Side-chain replacements in an antibody against a Streptomyces NlpC family hydrolase

The surface our antibody covers is mostly loops, with a helix and some strand residues alongside. It belongs to a cell wall-associated NlpC family hydrolase from Streptomyces.

Here is the target: MELGDAVPASNRGAAALAAAKSKVGTPYVWGATGPNSFDCSGLTSWAFAQAGYTIPRMSQDQANAGTRIASQSALKPGDLVIFYGDLHHVGFYAGNGQVLHAPKPGANVRYESINNMPYMFGVRI

And here is the starting antibody Fv: VH: QVQLVQSGAEVKKPGSSVKVSCKASGYTFTSYTYHWVRQAPGQGLEWMGIIFPKIKLTYYNQRFKGRVTITADESTSTAYMELSSLRSEDTAVYYCARSQFRDSYLDYWGQGTLVTVSS VL: DIVMTQTPLSLSVTPGQPASISCRSSQSVEDPHGNTYLHWYLQKPGQSPQLLIYKLSNQFSGVPDRFSGSGSGTDFTLKISRVEAEDVGVYYCMQSLQPPFTFGQGTKLEIK

Computed backbone of the complex, before any changes:
């Protein structure tokens, strides 16, 4: 999208995170890509699109969309975080050990401790 | 017709390395992930690591960190496991097995490769 | 690491009788969607392991109906409703929720 050219690469994640923060309280719906409901990778792909940047729709493909960050201590706000051994869950690192994500059916977009899910790696777009 | 065919048995000296191959056939190689599991004589199964060829990602059991390298060659549909600095305790049958990219259960296994480490 | 503990480690069964094998995980192997990443394998003498049950209770293709998996929380059970001679071997549970993926120690099933 056109706006992606105006956002420096170092700021893409921060801009996407800001967009995702506006959706706290929005319901989880499997397969949804916004703006009124999301699944985990639907939230992240929608948020990057608001920042003018396209990432893949599925969490497993988002795992390959940028630079992988092995250590949680190296995460920066706006990095994607991939969870579970089959890579089926993704959210935004929001700083201070928090993840912003669309978590599961019956829940809303929310913040949650990164330690509540088995961390695999981060992805910096 | 799904097959995982491994390279043949090897006898190695302590301190050397071994590289075991696992050739896949009957399906699209990159649609699956590949695991290596070993079994010492009379012992249970020990997971060594996984490769996701499509996204070039590997994970290793920390018990083997620094000694195990898992690779894949998409052009030959072959996964490899290399174990370095071999010791007698590494004598085992080494299995490759596949899982679906989205689900991590091991649905098909290779025939196993006996690696014997003796002085 | 998630530790998988099997009981019993050895089991001797008269043909036609039921068998039951327990597997306990040191922590939950469920994701938030209710999927249970617990699987059962059989290794017959001289063979590679083969998948029996995946994701708690799903029978893999070609596996006889006499094999069933169940459980919840951290306690899981493989049942064989009527043991046959071909069921001899070592049974392993495995978790695949997170690396390192881990197996139980195995349960050797023999025929009396």
């Amino acid at each position: 999208m056109e706006l992606g050219d105006a956002v420096p690469a170092s700021n893409r994640g921060a801009a996407a995170l800001a967009a995702a923060k506006s959706k706290v309280g929005t319901p989880y719906v499997w397969g949804a890509t916004g703006p009124n409901s999301f699944d985990c990778s639907g939230l992240t792909s929608w948020a990057f699109a608001q920042a003018g940047y396209t990432i893949p729709r599925m969490s497993q493909d988002q795992a390959n969309a940028g630079t992988r960050i092995a250590s949680q201590s190296a995460l920066k706000p706006g990095d994607l975080v991939i969870f579970y051994g089959d890579l089926h869950h993704v959210g935004f690192y929001a700083g201070n050990g928090q993840v912003l994500h669309a978590p599961k059916p019956g829940a809303n977009v929310r913040y949650e401790s990164i330690n509540n899910m088995p961390y695999m790696f981060g992805v910096r777009i | 017709q799904v097959q995982l065919v491994q390279s043949g048995a090897e006898v190695k000296k302590p301190g050397s390395s071994v590289k075991v191959s696992c050739k896949a056939s009957g399906y699209t190689f990159t649609s699956y992930t590949y695991h290596w599991v070993r079994q010492a004589p009379g012992q249970g199964l020990e997971w060594m690591g996984i490769i996701f060829p499509k996204i070039k990602l590997t994970y290793y059991n920390q018990r083997f960190k620094g000694r195990v390298t898992i690779t894949a060659d998409e052009s030959t549909s072959t996964a490899y496991m290399e174990l370095s600095s071999l010791r007698s305790e590494d004598t085992a049958v080494y299995y490759c097995a596949r899982s679906q990219f989205r689900d991590s259960y091991l649905d098909y296994w290779g025939q196993g490769t006996l690696v014997t480490v003796s002085s | 690491d998630i530790v998988m503990t099997q009981t019993p480690l050895s089991l001797s069964v008269t043909p036609g009788q039921p068998a039951s094998i327990s597997c306990r995980s040191s922590q939950s192997v469920e994701d938030p969607h209710g999927n249970t990443y617990l699987h059962w394998y059989l290794q017959k003498p001289g063979q590679s392991p083969q998948l029996l049950i995946y994701k708690l209770s799903n029978q893999f293709s070609g596996v006889p109906d006499r094999f069933s998996g169940s459980g919840s929380g951290t306690d899981f059970t493989l049942k064989i409703s009527r043991v046959e001679a071909e069921d001899v071997g070592v049974y392993y549970c495995m978790q695949s929720l997170q690396p390192p993926f881990t197996f139980g120690q195995g349960t050797k099933l023999e025929i009396k």

All structures and outcomes are model predictions, so experiments could tell a different story. Numbering is sequential along each chain.

Both antibody chains meet the target loop running from Y84 to H88. The heavy chain also covers the target helix around D61, while the light chain reaches target K104 and P105. We compare each variant with the reference, the best design so far, beginning with the starting antibody.

1. Light-chain Q98->Y scores far below the reference. The glutamine rests against target P118, whereas the tyrosine variant cannot be placed reliably. The ring may be too bulky here.

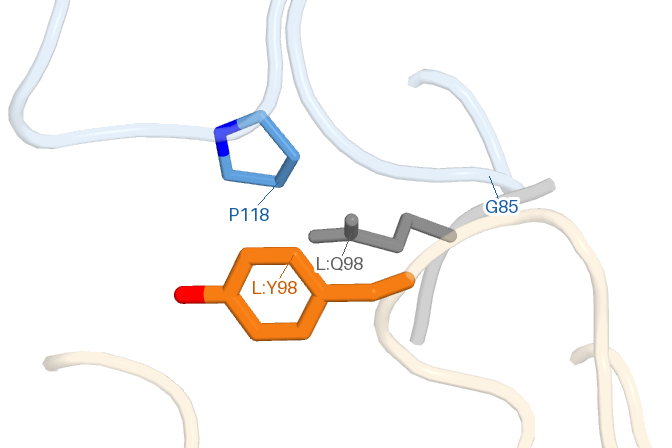
Light-chain Q98->Y, with the old side chain in gray, the new one in orange, and target G85 and P118 in blue. Here and below, any dashes link polar atoms that lie close in one sampled model; the text goes by what most predictions agree on, which may be fewer bonds.

2. With light-chain H33->Q, the design scores below the reference. Histidine lies against target K104 and P105. Glutamine keeps the K104 contact and hydrogen bonds to the target P103 backbone, but leaves P105. The new bond apparently does not repay the lost ring packing.

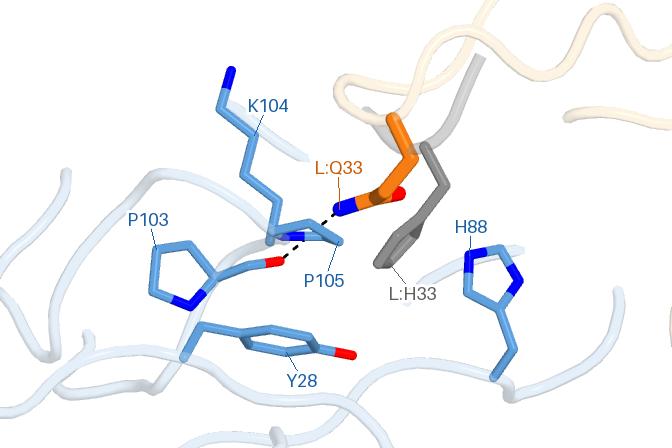
Light-chain H33->Q beside target P103, K104 and P105.

3. Heavy-chain I55->V, Y59->P and S104->D together score far below the reference. The isoleucine contacts target N64 and R68, the tyrosine covers target M120 and F121, and the serine grazes target D86. No dependable complex emerges. Proline might distort the backbone, or aspartate might repel D86.

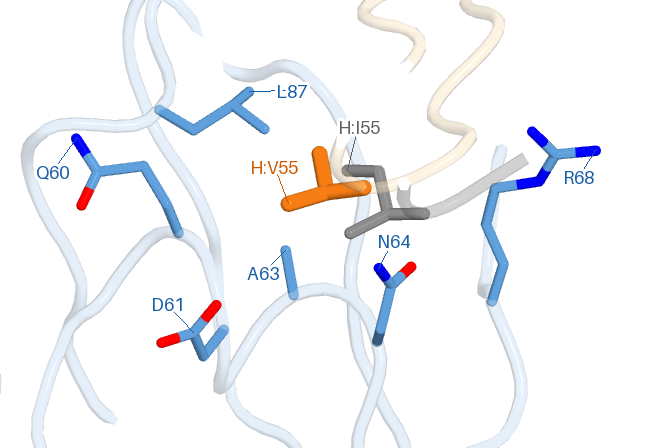
Heavy-chain I55->V near target N64 and R68.

4. Next come heavy-chain F52->I and Y59->V with light-chain D31->Q, scoring far below the reference. This removes aromatic rings from target L87, M120 and F121, along with an aspartate that hydrogen bonds to target H88. The new arrangement is uncertain, and we cannot separate these losses.

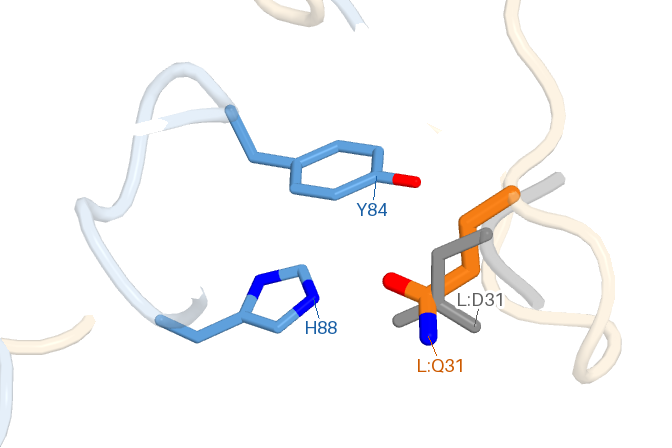
Light-chain D31->Q with target Y84 and H88.

5. Heavy-chain R102->K with light-chain H33->F and Q98->V scores about level with the reference, which we keep. Lysine only brushes target Q60, where arginine packs. Phenylalanine retains target K104 and P105 and adds Y28, while valine retains target P118. Elsewhere, heavy-chain D103 gains a hydrogen bond and heavy-chain Y59 loses one, so gains and losses may cancel.

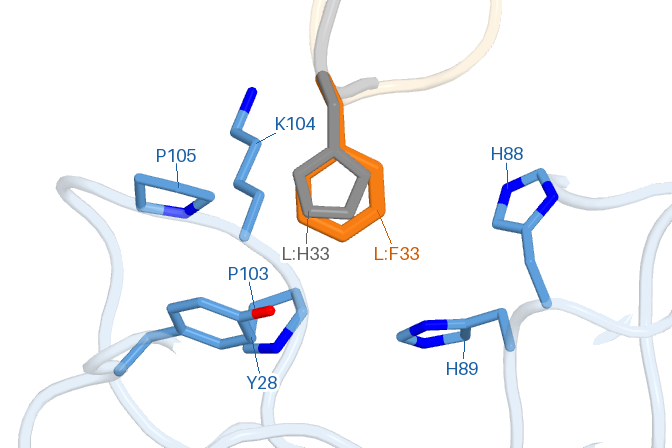
Light-chain H33->F among target Y28, K104 and P105.

6. On its own, heavy-chain F52->H scores far below the reference. Phenylalanine sits against target L87, and with histidine the antibody has no clear placement. Since histidine is smaller and more polar, we can infer that this spot prefers a substantial hydrophobic ring.

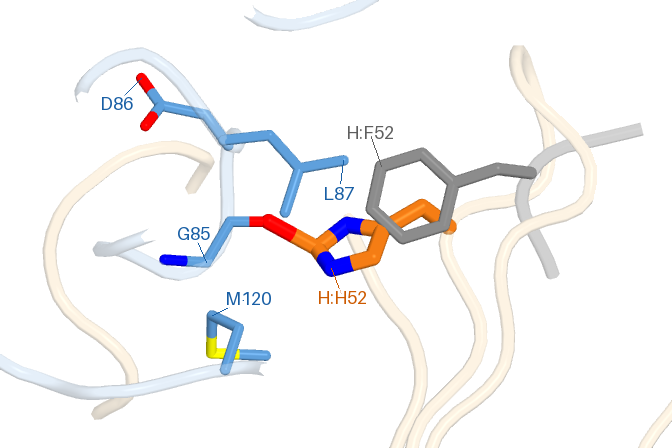
Heavy-chain F52->H near target G85, D86 and L87.

7. Combining heavy-chain L57->F and R102->E with light-chain Y37->P scores far below the reference. Beforehand, the leucine touches target R68, L87 and F121, the arginine touches target Q60, and the tyrosine hydrogen bonds to target D86 and H88. The new contacts are unresolved. Losing the ring, or adding an acid near target D61, could be costly.

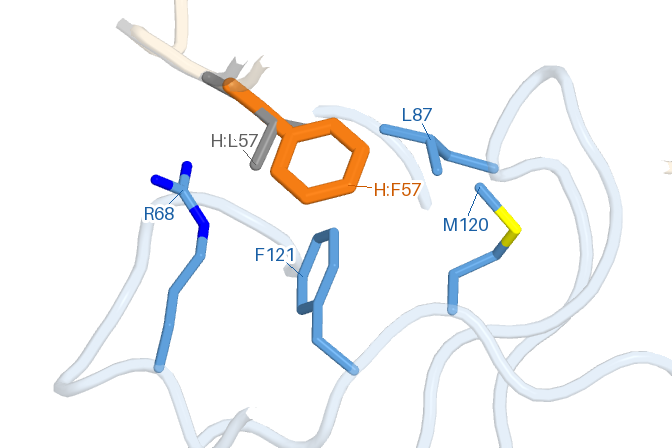
Heavy-chain L57->F with target R68, L87 and F121.

8. Heavy-chain D103->Y with light-chain Y37->R and P99->N scores far below the reference. The aspartate sits near target D86, so removing it should ease repulsion. But the tyrosine against target H88 and the proline against target M120 go too. Without a trustworthy structure, we cannot tell whether those losses mask a benefit.

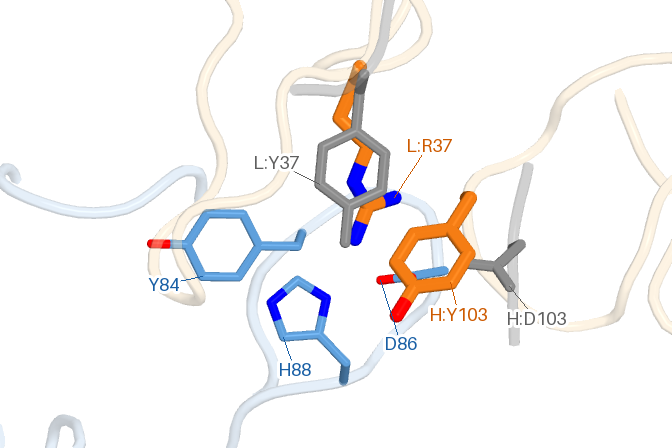
Light-chain Y37->R and heavy-chain D103->Y, laid onto the reference pose, with target Y84, D86 and H88.

9. The variant carrying heavy-chain L57->E and Y59->W plus light-chain P99->D scores far below the reference. The original residues cover the hydrophobic target patch of L87, M120 and F121. The variant's position is unclear, but burying acids there would plausibly be expensive, even with target R68 nearby.

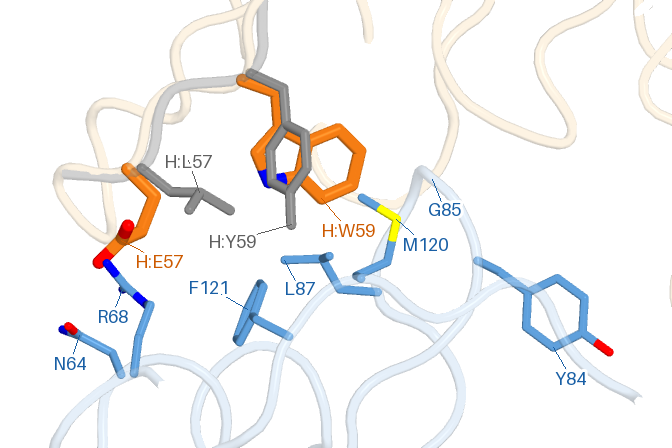
Heavy-chain Y59->W and L57->E, laid onto the reference pose, with target R68, L87, M120 and F121.

10. Heavy-chain F52->I and S104->H, joined by light-chain P99->M, score far below the reference. The old side chains meet target L87, D86 (faintly) and M120, respectively, and the new ones cannot be located with confidence. Loss of the ring against L87 is again a suspect, though it is not isolated.

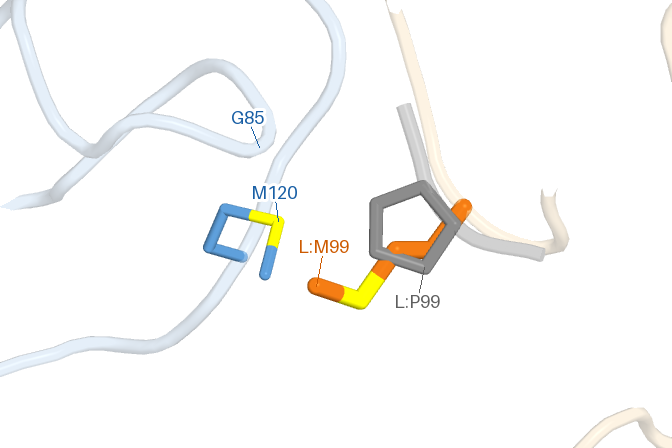
Light-chain P99->M beside target G85 and M120.

11. Now take heavy-chain I55->Y with light-chain P32->W and L97->N, which scores far below the reference. The isoleucine lies against target N64, and the proline and leucine both touch target Y84. No settled binding mode appears. Crowding by the large rings and loss of leucine's hydrophobic contact are both possible causes.

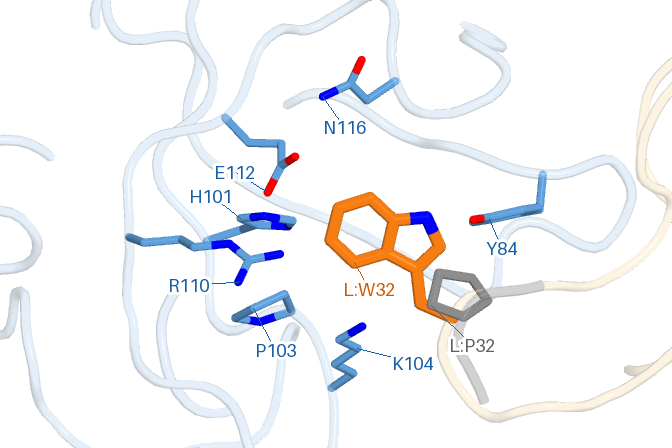
Light-chain P32->W near target Y84, P103 and K104.

12. Heavy-chain Y59->E with light-chain Y37->M and L97->F scores far below the reference. The tyrosines supply packing and hydrogen bonds at target M120 and H88, and the leucine leans on target Y84. All these sites change at once, and the resulting model is too uncertain to assign blame.

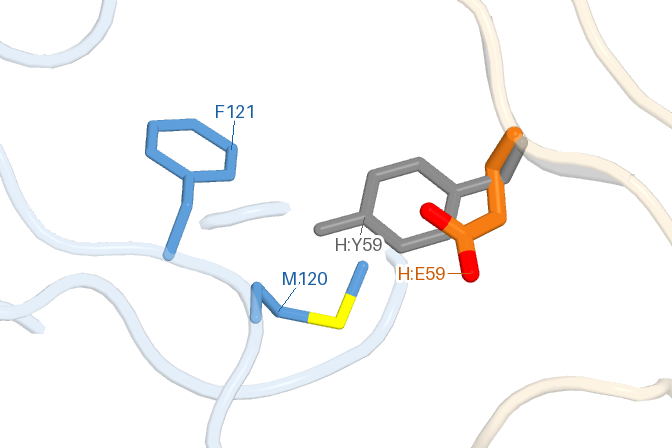
Heavy-chain Y59->E, laid onto the reference pose, with target M120 and F121.

13. Light-chain P32->L scores far above the reference and is carried forward. Proline touches target Y84 and K104. Leucine instead reaches target H89, P103 and M117, and its backbone hydrogen bonds to Y84. Replacing proline frees a backbone NH and supplies a longer hydrophobic side chain, and either may explain the gain. It comes even though heavy-chain Y59 loses its hydrogen bond to the target M120 backbone.

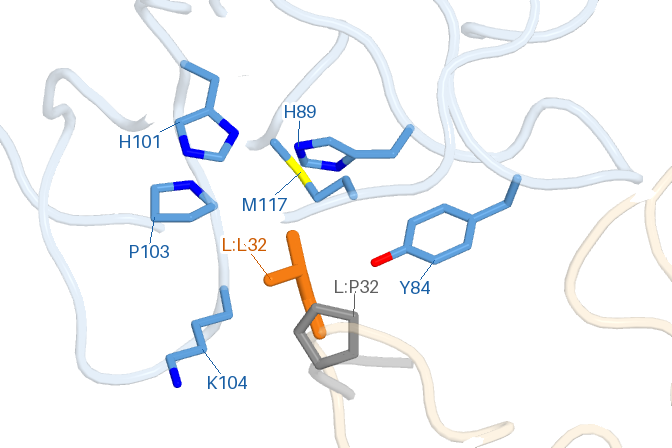
Light-chain P32->L among target Y84, H89, P103 and M117.

14. Heavy-chain F52->W with light-chain Y37->F and S96->T scores above the reference, and all three replacements stay. Tryptophan keeps the contact with target L87, which heavy-chain L57 gives up. The new phenylalanine still lies against target H88, without tyrosine's hydrogen bond. Threonine just reaches target G85, where serine has no steady contact. Heavy-chain R102 also gains a salt bridge to target D61. That bridge or the larger ring may help, but no replacement earns the credit alone.

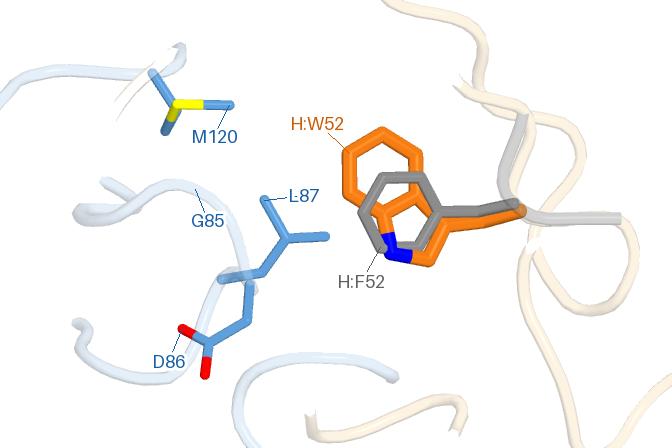
Heavy-chain F52->W near target L87 and M120.

15. Heavy-chain W52->T and F101->Q with light-chain L32->W score far below the reference. Threonine gives up target L87, and glutamine trades packing against target Q60 and D61 for a backbone hydrogen bond to target D86. The new tryptophan spreads beyond leucine's contacts to target H101, K104 and P118. However, the antibody shifts, and heavy-chain K54 and I55 lose their hold on target D61, N64 and R68. The added contacts seemingly cannot replace those anchors.

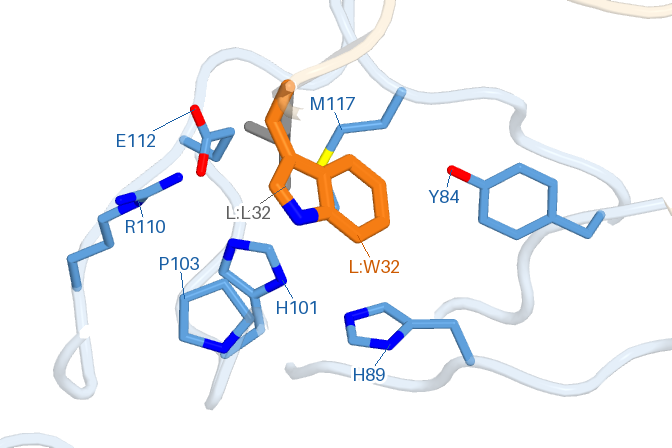
Light-chain L32->W, with the old binder laid onto the new pose, near target Y84, H89, H101 and M117.

16. Light-chain H33->Q, in this background, scores about the same as the reference, so histidine stays. Both side chains touch target K104 and P105 and hydrogen bond to the target P103 backbone. Glutamine adds a bond to target Y28, while light-chain L32 loses target H89. Keeping P105 may be why the replacement is tolerated better than in variant 2.

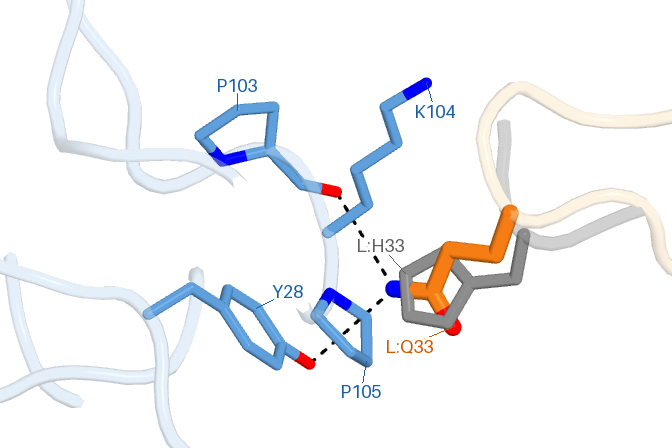
Light-chain H33->Q with target Y28, P103, K104 and P105.

17. Heavy-chain I55->R with light-chain L32->W and F37->L scores far below the reference. The isoleucine sits by target N64 and R68, the leucine against target H89, P103 and M117, and the phenylalanine on target H88. No reliable geometry is predicted. Arginine might repel R68, tryptophan might crowd its site, or H88 might need an aromatic partner.

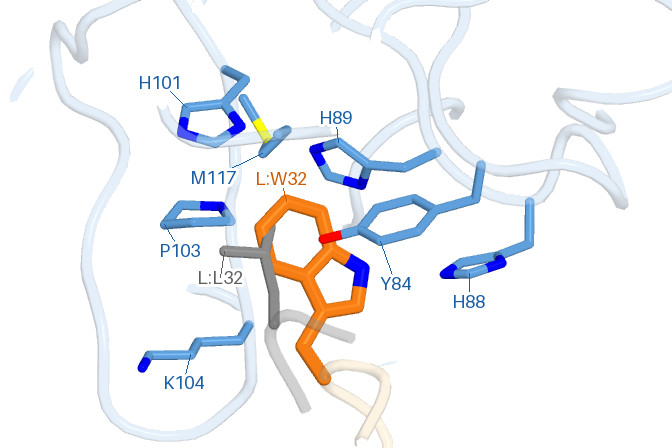
Light-chain L32->W among target Y84, H89, P103 and M117.

The best design is therefore variant 14, which scores far above the start and carries heavy-chain F52->W and light-chain P32->L, Y37->F and S96->T.

Here is its sequence: VH: QVQLVQSGAEVKKPGSSVKVSCKASGYTFTSYTYHWVRQAPGQGLEWMGIIWPKIKLTYYNQRFKGRVTITADESTSTAYMELSSLRSEDTAVYYCARSQFRDSYLDYWGQGTLVTVSS VL: DIVMTQTPLSLSVTPGQPASISCRSSQSVEDLHGNTFLHWYLQKPGQSPQLLIYKLSNQFSGVPDRFSGSGSGTDFTLKISRVEAEDVGVYYCMQTLQPPFTFGQGTKLEIK

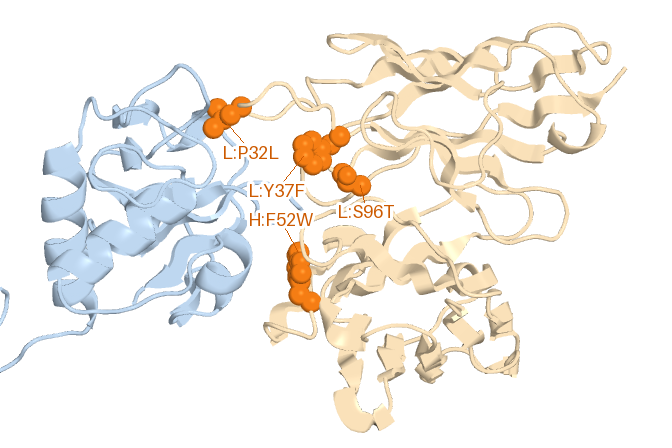
The final complex, with the target in pale blue, the binder in pale orange, and side chains that differ from the start as orange spheres.

So what does this target want? Most clearly, the predictions favor leucine over proline at light-chain 32, reaching target H89, P103 and M117 with a backbone bond to target Y84. They also favor a large hydrophobic aromatic at heavy-chain 52, against target L87. With less certainty, because these positions change only in combinations, they favor aromatic rings at light-chain 37 and heavy-chain 59, and nonpolar residues at heavy-chain 55 and 57 and light-chain 97 and 99.

Around that packing, the favored model has salt bridges from heavy-chain K54 and R102 to target D61, and a hydrogen bond from light-chain D31 to target H88. Light-chain 33 appears flexible in identity, provided it keeps touching target P105.

The predictions argue against histidine at heavy-chain 52 and tyrosine at light-chain 98. More tentatively, they discourage small side chains at heavy-chain 52, acids facing target M120 and F121, and tryptophan at light-chain 32.